# Reading the interface of a minibinder against a YhcH/YjgK/YiaL family protein

The surface covered by this binder is made of strands bordered by loops and short helical stretches, with hydrophobic side chains set among charged ones. It belongs to a YhcH/YjgK/YiaL family protein from Gammaproteobacteria, and the binder is a helical miniprotein of 83 residues.

Target sequence: MLVGNTQPTLMTKSYPVVVQNVLEYLNSLDTQSLGLGRHELPSFESNRVWFVVLEYEKEPLENFQPEVHKYHSDLQIVLRGSETMAWSFDTGEHIDAEPYLEHRDLQFYKAEGVELNFIKATPNQFYLFTPNIVHVTNIEDGNSEPVRKLVVKIHNDLLEAK

Starting binder sequence: MNRKEKRLRALIFIDILYFYVRMLRREKYVIKSMEYFRELIQFKKELPDDKELVESMEELAEFFLKNKHVPESVKELAREILQ

Folding the sequences together gives this model.
């Protein structure tokens, strides 16, 4: 898991190179005007890096199942509004809530036994969830404002290639 | 619309639907989910040889059918994907 700043003047060369390149591209866009759903990045293969634009109202924690990915990392960036996010380590002992969704690279766990650590997610920050980081997002934070968010999917081979 | 554009649009709707599944207590997301499923049914008819896309649609449909919070109106459309 890595957290950092998305603003160009606050970025650091300590971020993985793929994260730096993605953030530079995103900072060149008017992300507030993009359509909902999937978008591609010109310098990457679309099956290795893409992003999804989402808008939603937040929900109570009990409405969500914890999730993890096997082959991709989530780079999550709140564009407007705020939310609670939560994370935990994948211990290998969590119980599957659903079969693995192969075409989504997505595994849900039953919430029982998953001990969550909470963060307040706000604009100008990113939250990188790597495969061994169980996460829950979209959680209510006492603010009724809807959230606009980017979720960048990054294939882990690109994070390993530093 | 060409085949590449149809495929991308279908993938967009699949992405959004996986997100909407947790919000189907709200009627507006039920209505939008039905609209997107109707589009996916049509895309399956237009792109039947795109095996990865068809499998992705079927995986989505099965996920919705197993979810007890999904209303029957949406489940009926998910079943059409599997036919």
């Amino acid at each position: 898991m890595l957290v950092g700043n998305t603003q160009p003047t606050l970025m650091t060369k300590s971020y993985p190179v793929v994260v730096q390149n993605v953030l530079e591209y995103l900072n060149s866009l008017d992300t507030q005007s993009l359509g909902l759903g999937r978008h591609e990045l010109p310098s990457f293969e679309s099956n290795r890096v893409w992003f999804v634009v989402l808008e939603y109202e937040k929900e109570p924690l009990e409405n969500f199942q914890p999730e993890v990915h096997k082959y991709h990392s989530d780079l999550q960036i709140v564009l407007r509004g705020s939310e609670t996010m939560a994370w935990s380590f994948d211990t290998g002992e969590h119980i599957d809530a659903e079969p693995y969704l192969e075409h989504r690279d997505l595994q849900f766990y039953k919430a029982e036994g998953v001990e969550l650590n909470f963060i307040k997610a706000t604009p100008n920050q990113f939250y990188l969830f790597t495969p061994n980081i169980v996460h829950v997002t979209n959680i209510e934070d006492g603010n009724s404002e809807p959230v606009r968010k980017l979720v960048v999917k990054i294939h882990n081979d690109l994070l390993e290639a530093k | 619309m060409n085949r590449k554009e149809k495929r991308l649009r279908a993938l967009i709707f699949i992405d959004i639907l996986y997100f909407y599944v947790r919000m189907l207590r709200r009627e507006k997301y039920v209505i939008k989910s039905m609209e997107y499923f109707r589009e996916l049914i049509q895309f399956k008819k237009e792109l039947p040889d795109d095996k990865e896309l068809v499998e992705s649609m079927e995986e989505l449909a099965e996920f919705f059918l197993k979810n007890k919070h999904v209303p029957e109106s949406v489940k009926e459309l998910a079943r059409e994907i599997l036919q």

Every structure here is predicted, and every outcome comes from scoring those modelled interfaces, with nothing measured. Each variant makes one edit to the template, meaning the best design so far, and is compared with it.

## Helices 1 and 3 around target H103 and R104

The first variant changes E to Q at position 55, in binder helix 3, and predicted affinity falls sharply. The glutamate rests against target H103, whereas the glutamine variant cannot be placed reliably on the target. Since the two side chains are alike in size, the lost charge is a plausible cause.

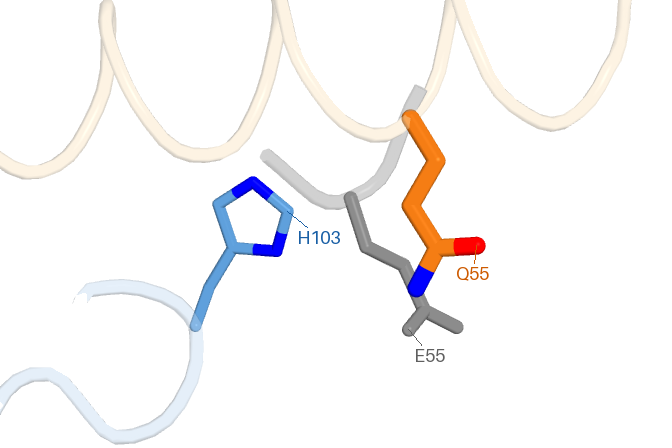
E to Q at position 55 beside target H103, with the old side chain in gray, the new one in orange and the target in blue. In every panel, a dashed line is a polar contact in that particular model; the text counts only contacts that most of the models share.

With E to V at position 59, one turn along, the design scores far below the template. Binder E59 touches target L101 and H103 and hydrogen bonds to the backbone of E102 and H103. A valine side chain cannot make those bonds, and the modelled complex becomes uncertain.

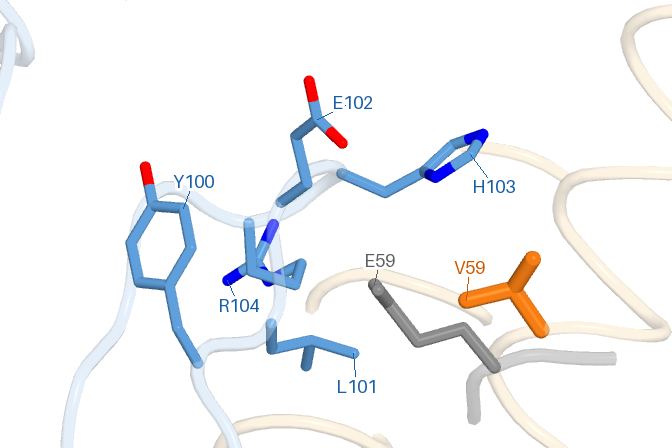
E to V at position 59, with target residues Y100 to R104.

In helix 1, D to Q at position 15 is far inferior by the score. The aspartate lies against target V52 and forms a salt bridge with R104. Glutamine is longer and neutral, so loss of that pairing may be why no dependable binding mode emerges.

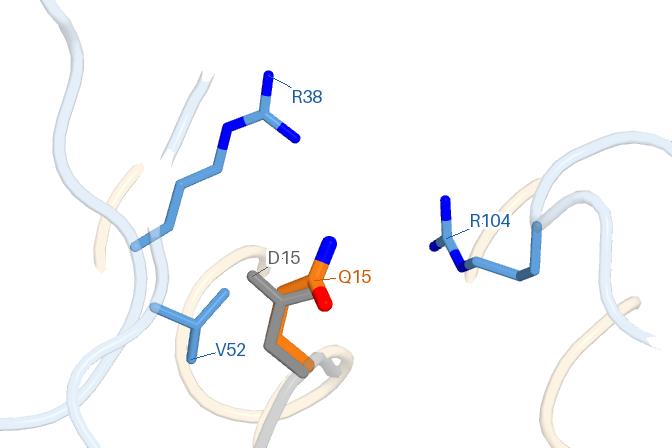
D to Q at position 15, near target R38, V52 and R104.

Changing E to D at position 59 brings a large fall in predicted affinity. The charge survives, but the binder's placement is again in doubt. A side chain one carbon shorter probably cannot reach the target backbone as glutamate does.

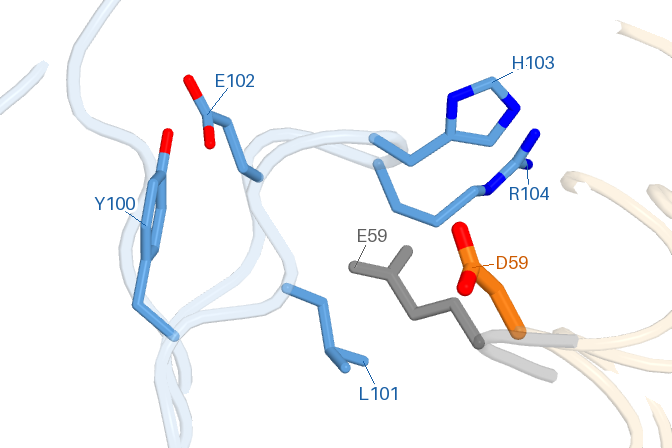
E to D at position 59, beside the target stretch from Y100 to R104.

The variant with D to W at position 15 scores far below the template. Its new contacts cannot be read with confidence. Tryptophan is hydrophobic like target V52, but it is bulky and, like glutamine, offers target R104 no negative charge.

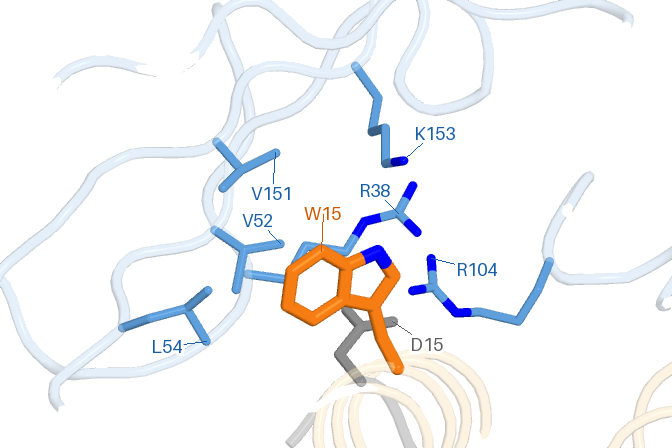
D to W at position 15, among target residues including R38, V52, L54 and R104.

## Binder loops and helix 2

For M to H at position 23, in the loop after helix 1, predicted affinity falls. Methionine leans on target Y56, while the histidine variant has no well-defined docking. A flexible, nonpolar chain may fit this aromatic surface more easily than a rigid, polar ring.

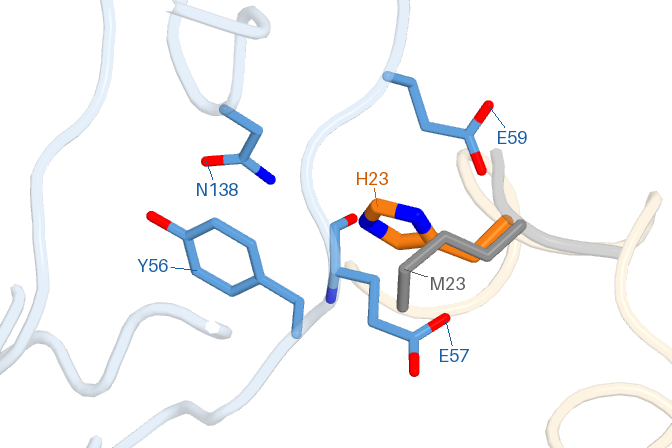
M to H at position 23, with target Y56, E57, E59 and N138.

Near the binder's amino terminus, N to T at position 2 leaves the score about level. Neither residue keeps a contact with the target. Binder M23 loses its contact with target Y56 in this model, at no evident cost, and the edit is not kept.

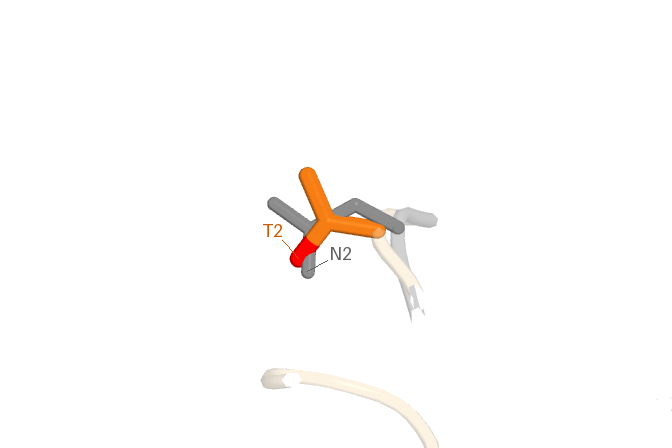
N to T at position 2, with no target residue close enough to draw.

Changing Y to R at position 29, in helix 2, gives a design far inferior by the score. The tyrosine only grazes target Y56 and E57, and the arginine variant yields no trustworthy complex. Such light contacts do not explain so large a loss.

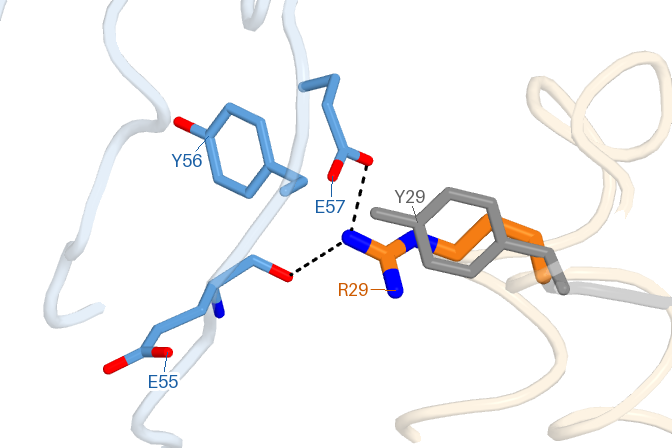
Y to R at position 29, next to target E55, Y56 and E57.

## Helix 3 along target E98 to R104

With E to R at position 59, predicted affinity falls steeply. The model no longer settles on a binding mode. Glutamate can accept hydrogen bonds from backbone NH groups, whereas arginine is a bulky donor, which probably makes it a poor partner for target E102 and H103.

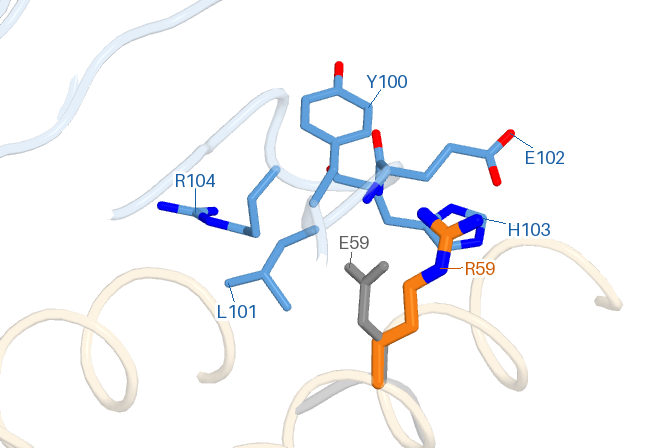
E to R at position 59, laid onto the earlier design's pose beside target Y100 to R104.

The edit of E to Q at position 59 scores far below the template. Glutamine has the reach of glutamate and can hydrogen bond, yet the complex is unreliable. Taken with valine, aspartate and arginine, this suggests that the site needs both length and negative charge.

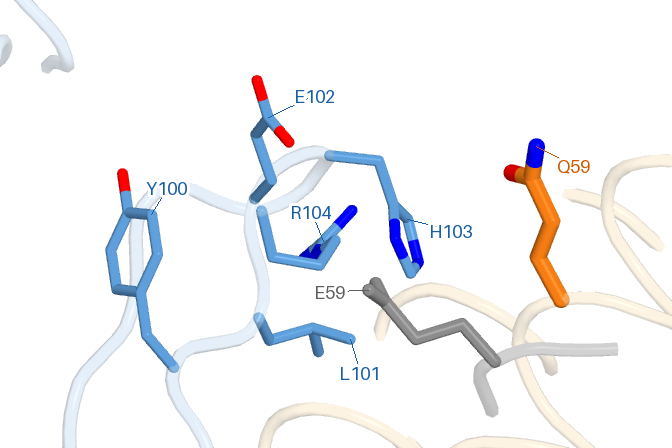
E to Q at position 59, facing target Y100 to R104.

Changing E to T at position 55 makes predicted affinity fall a long way. Threonine is short and branched, and no firm arrangement replaces the glutamate's contact with target H103. Like glutamine it is neutral, which again points to charge.

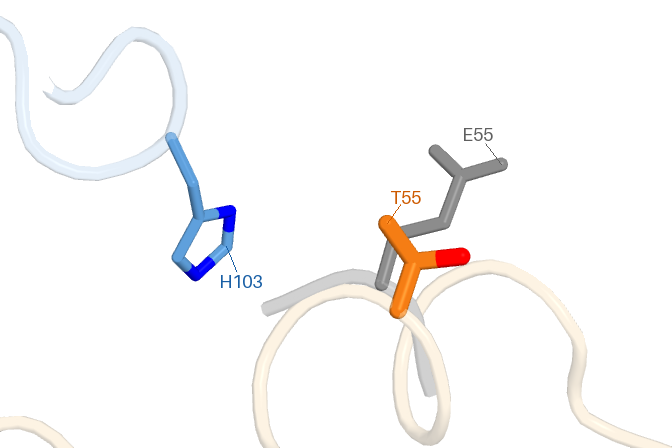
E to T at position 55, alongside target H103.

Farther along helix 3, K to R at position 66 scores far above the template. Lysine only brushes target E98 and P99, but arginine forms a salt bridge with E98 and lies against P99. Both are positive, so the gain likely comes from arginine's longer reach and broad, flat tip. In helix 1, binder L8 also gains contact with target R38, and binder I12 with target G37. This variant becomes the template.

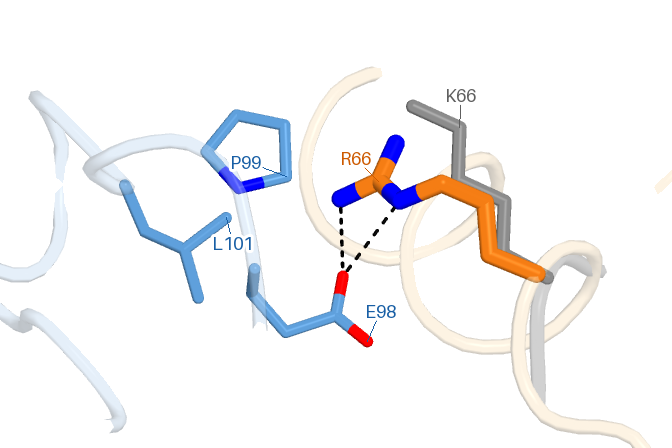
K to R at position 66, with target E98, P99 and L101.

Predicted affinity holds about steady with E to D at position 52, earlier in the same helix. Either acid only skims target H103, so length seems to matter little here. The template keeps E52.

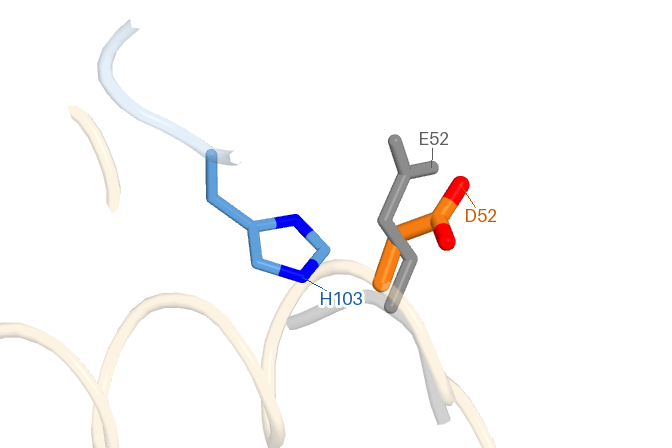
E to D at position 52, near target H103.

## Helix 1 and the following loop across the target's strands and loops

The loop edit of R to H at position 25 scores about the same as the template. Arginine's contact with target N63 gives way to a hydrogen bond from histidine to target E59. One interaction may offset the other, and R25 stays.

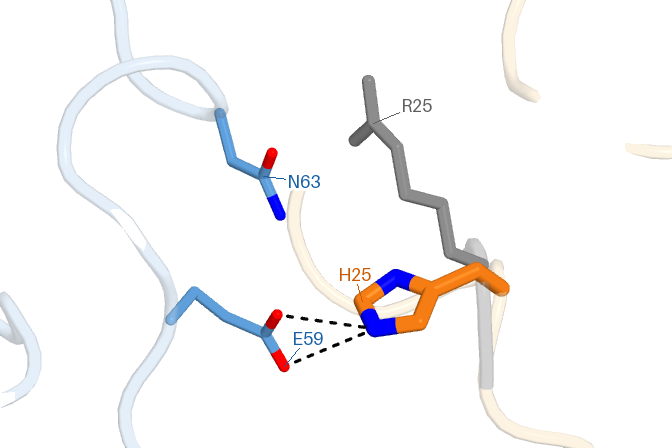
R to H at position 25, with target E59 and N63.

In helix 1, F to V at position 19 is superior by the score. In the current template phenylalanine touches target L54, while valine touches both L54 and Y56. The smaller hydrophobic group may let the helix sit more snugly on the strand. V19 is carried forward alongside R66.

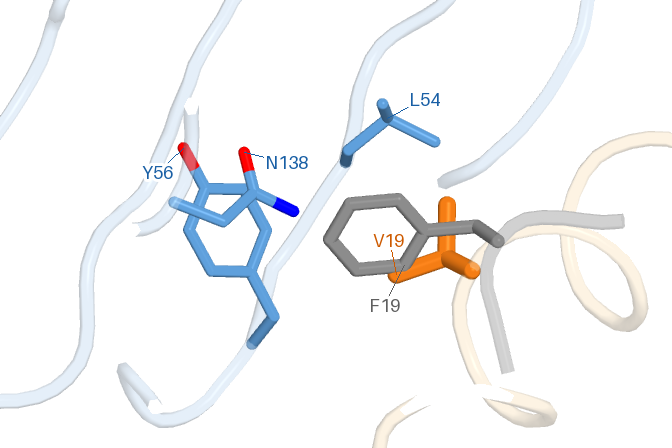
F to V at position 19, beside target L54, Y56 and N138.

With I to S at position 12, predicted affinity rises sharply. Isoleucine rests on target G37 and R38. Serine keeps the G37 contact and hydrogen bonds to the backbone of R38, suggesting that a small polar group suits this loop's accessible main chain. Elsewhere, binder I16 picks up target G37, and binder R22 gains hydrogen bonds to target N63 and Q65. Binder M23 and S56 lose their contacts with target E57 and H103, respectively, so the gain may partly reflect a wider resettling. S12 joins the template.

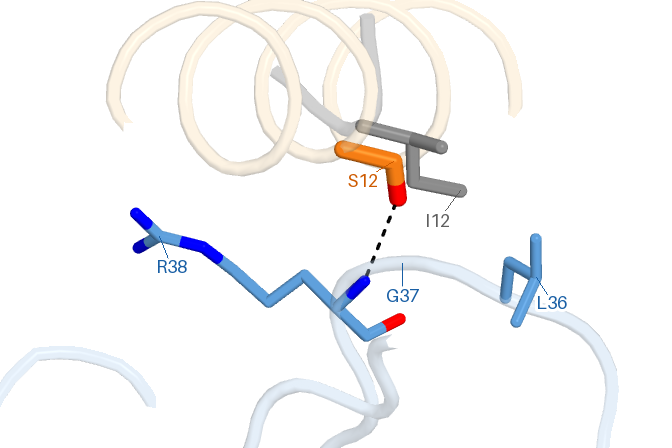
I to S at position 12, against target L36, G37 and R38.

Changing M to K at position 23 makes little difference to the score. Methionine touches target Y56, E59 and N138. Lysine still lies against Y56 and E59, and it hydrogen bonds to N138 and the backbone of E57. Its flexible chain seems to stand in for methionine, while the cost of taking its charge partly out of water may cancel the new bonds. M23 is retained.

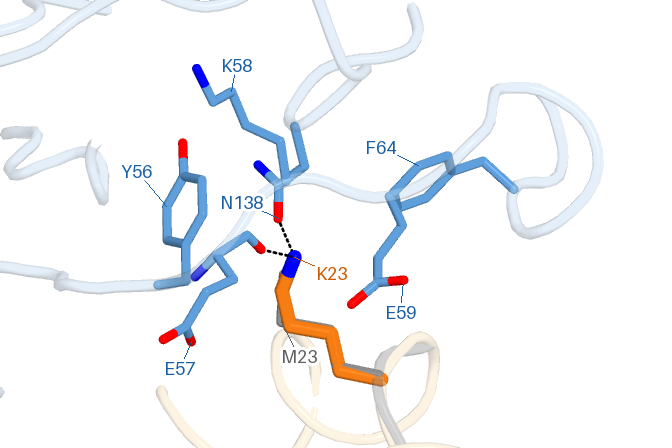
M to K at position 23, among target residues including Y56, E57, E59 and N138.

For L to K at position 8, early in helix 1, predicted affinity is essentially unchanged. Leucine sits against target R38, while lysine makes only glancing contact with R38 and H39. That packing appears dispensable, though the template keeps L8.

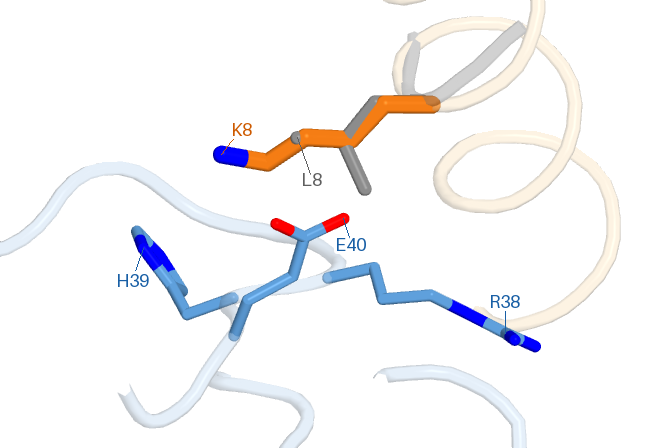
L to K at position 8, near target R38, H39 and E40.

## The whole interface

The best design combines I to S at position 12, F to V at position 19 and K to R at position 66. It scores far above the starting binder, and its interface is predicted with confidence.

Final binder sequence: MNRKEKRLRALSFIDILYVYVRMLRREKYVIKSMEYFRELIQFKKELPDDKELVESMEELAEFFLRNKHVPESVKELAREILQ

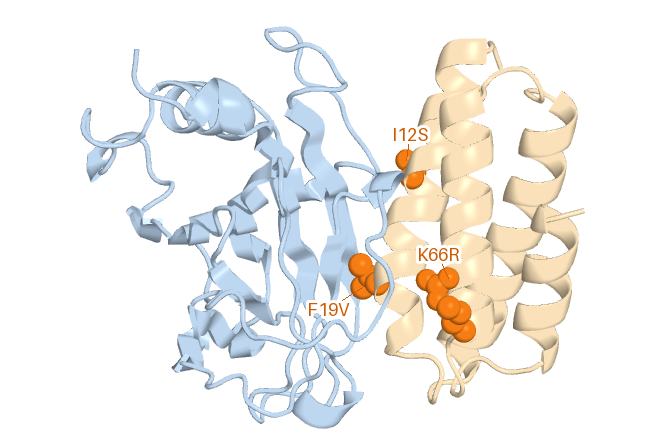
The final complex, with the target in pale blue, the binder in pale orange and the side chains that differ from the start as orange spheres.

On helix 3, the predictions favor glutamate at binder position 59, which hydrogen bonds to the target backbone from E102 to R104, and glutamate at position 55, against target H103. They prefer arginine to lysine at position 66, opposite target E98. Binder F63 covers target L101 and F108, although no variant tests it.

On helix 1, they favor a small hydrogen-bonding residue at position 12, a compact hydrophobic one at position 19, and aspartate at position 15, which pairs with target R38 and R104. Beyond that helix, they favor a long, flexible side chain at position 23 and tyrosine at position 29, which hydrogen bonds to target E57 in the final model.

Binder positions 2, 8, 25 and 52 tolerate the edits tried. The changes to avoid, by these predictions, are removing the negative charge at binder positions 15, 55 or 59, shortening the acid at 59, restoring bulk at 12 or 19, and placing histidine at 23 or arginine at 29.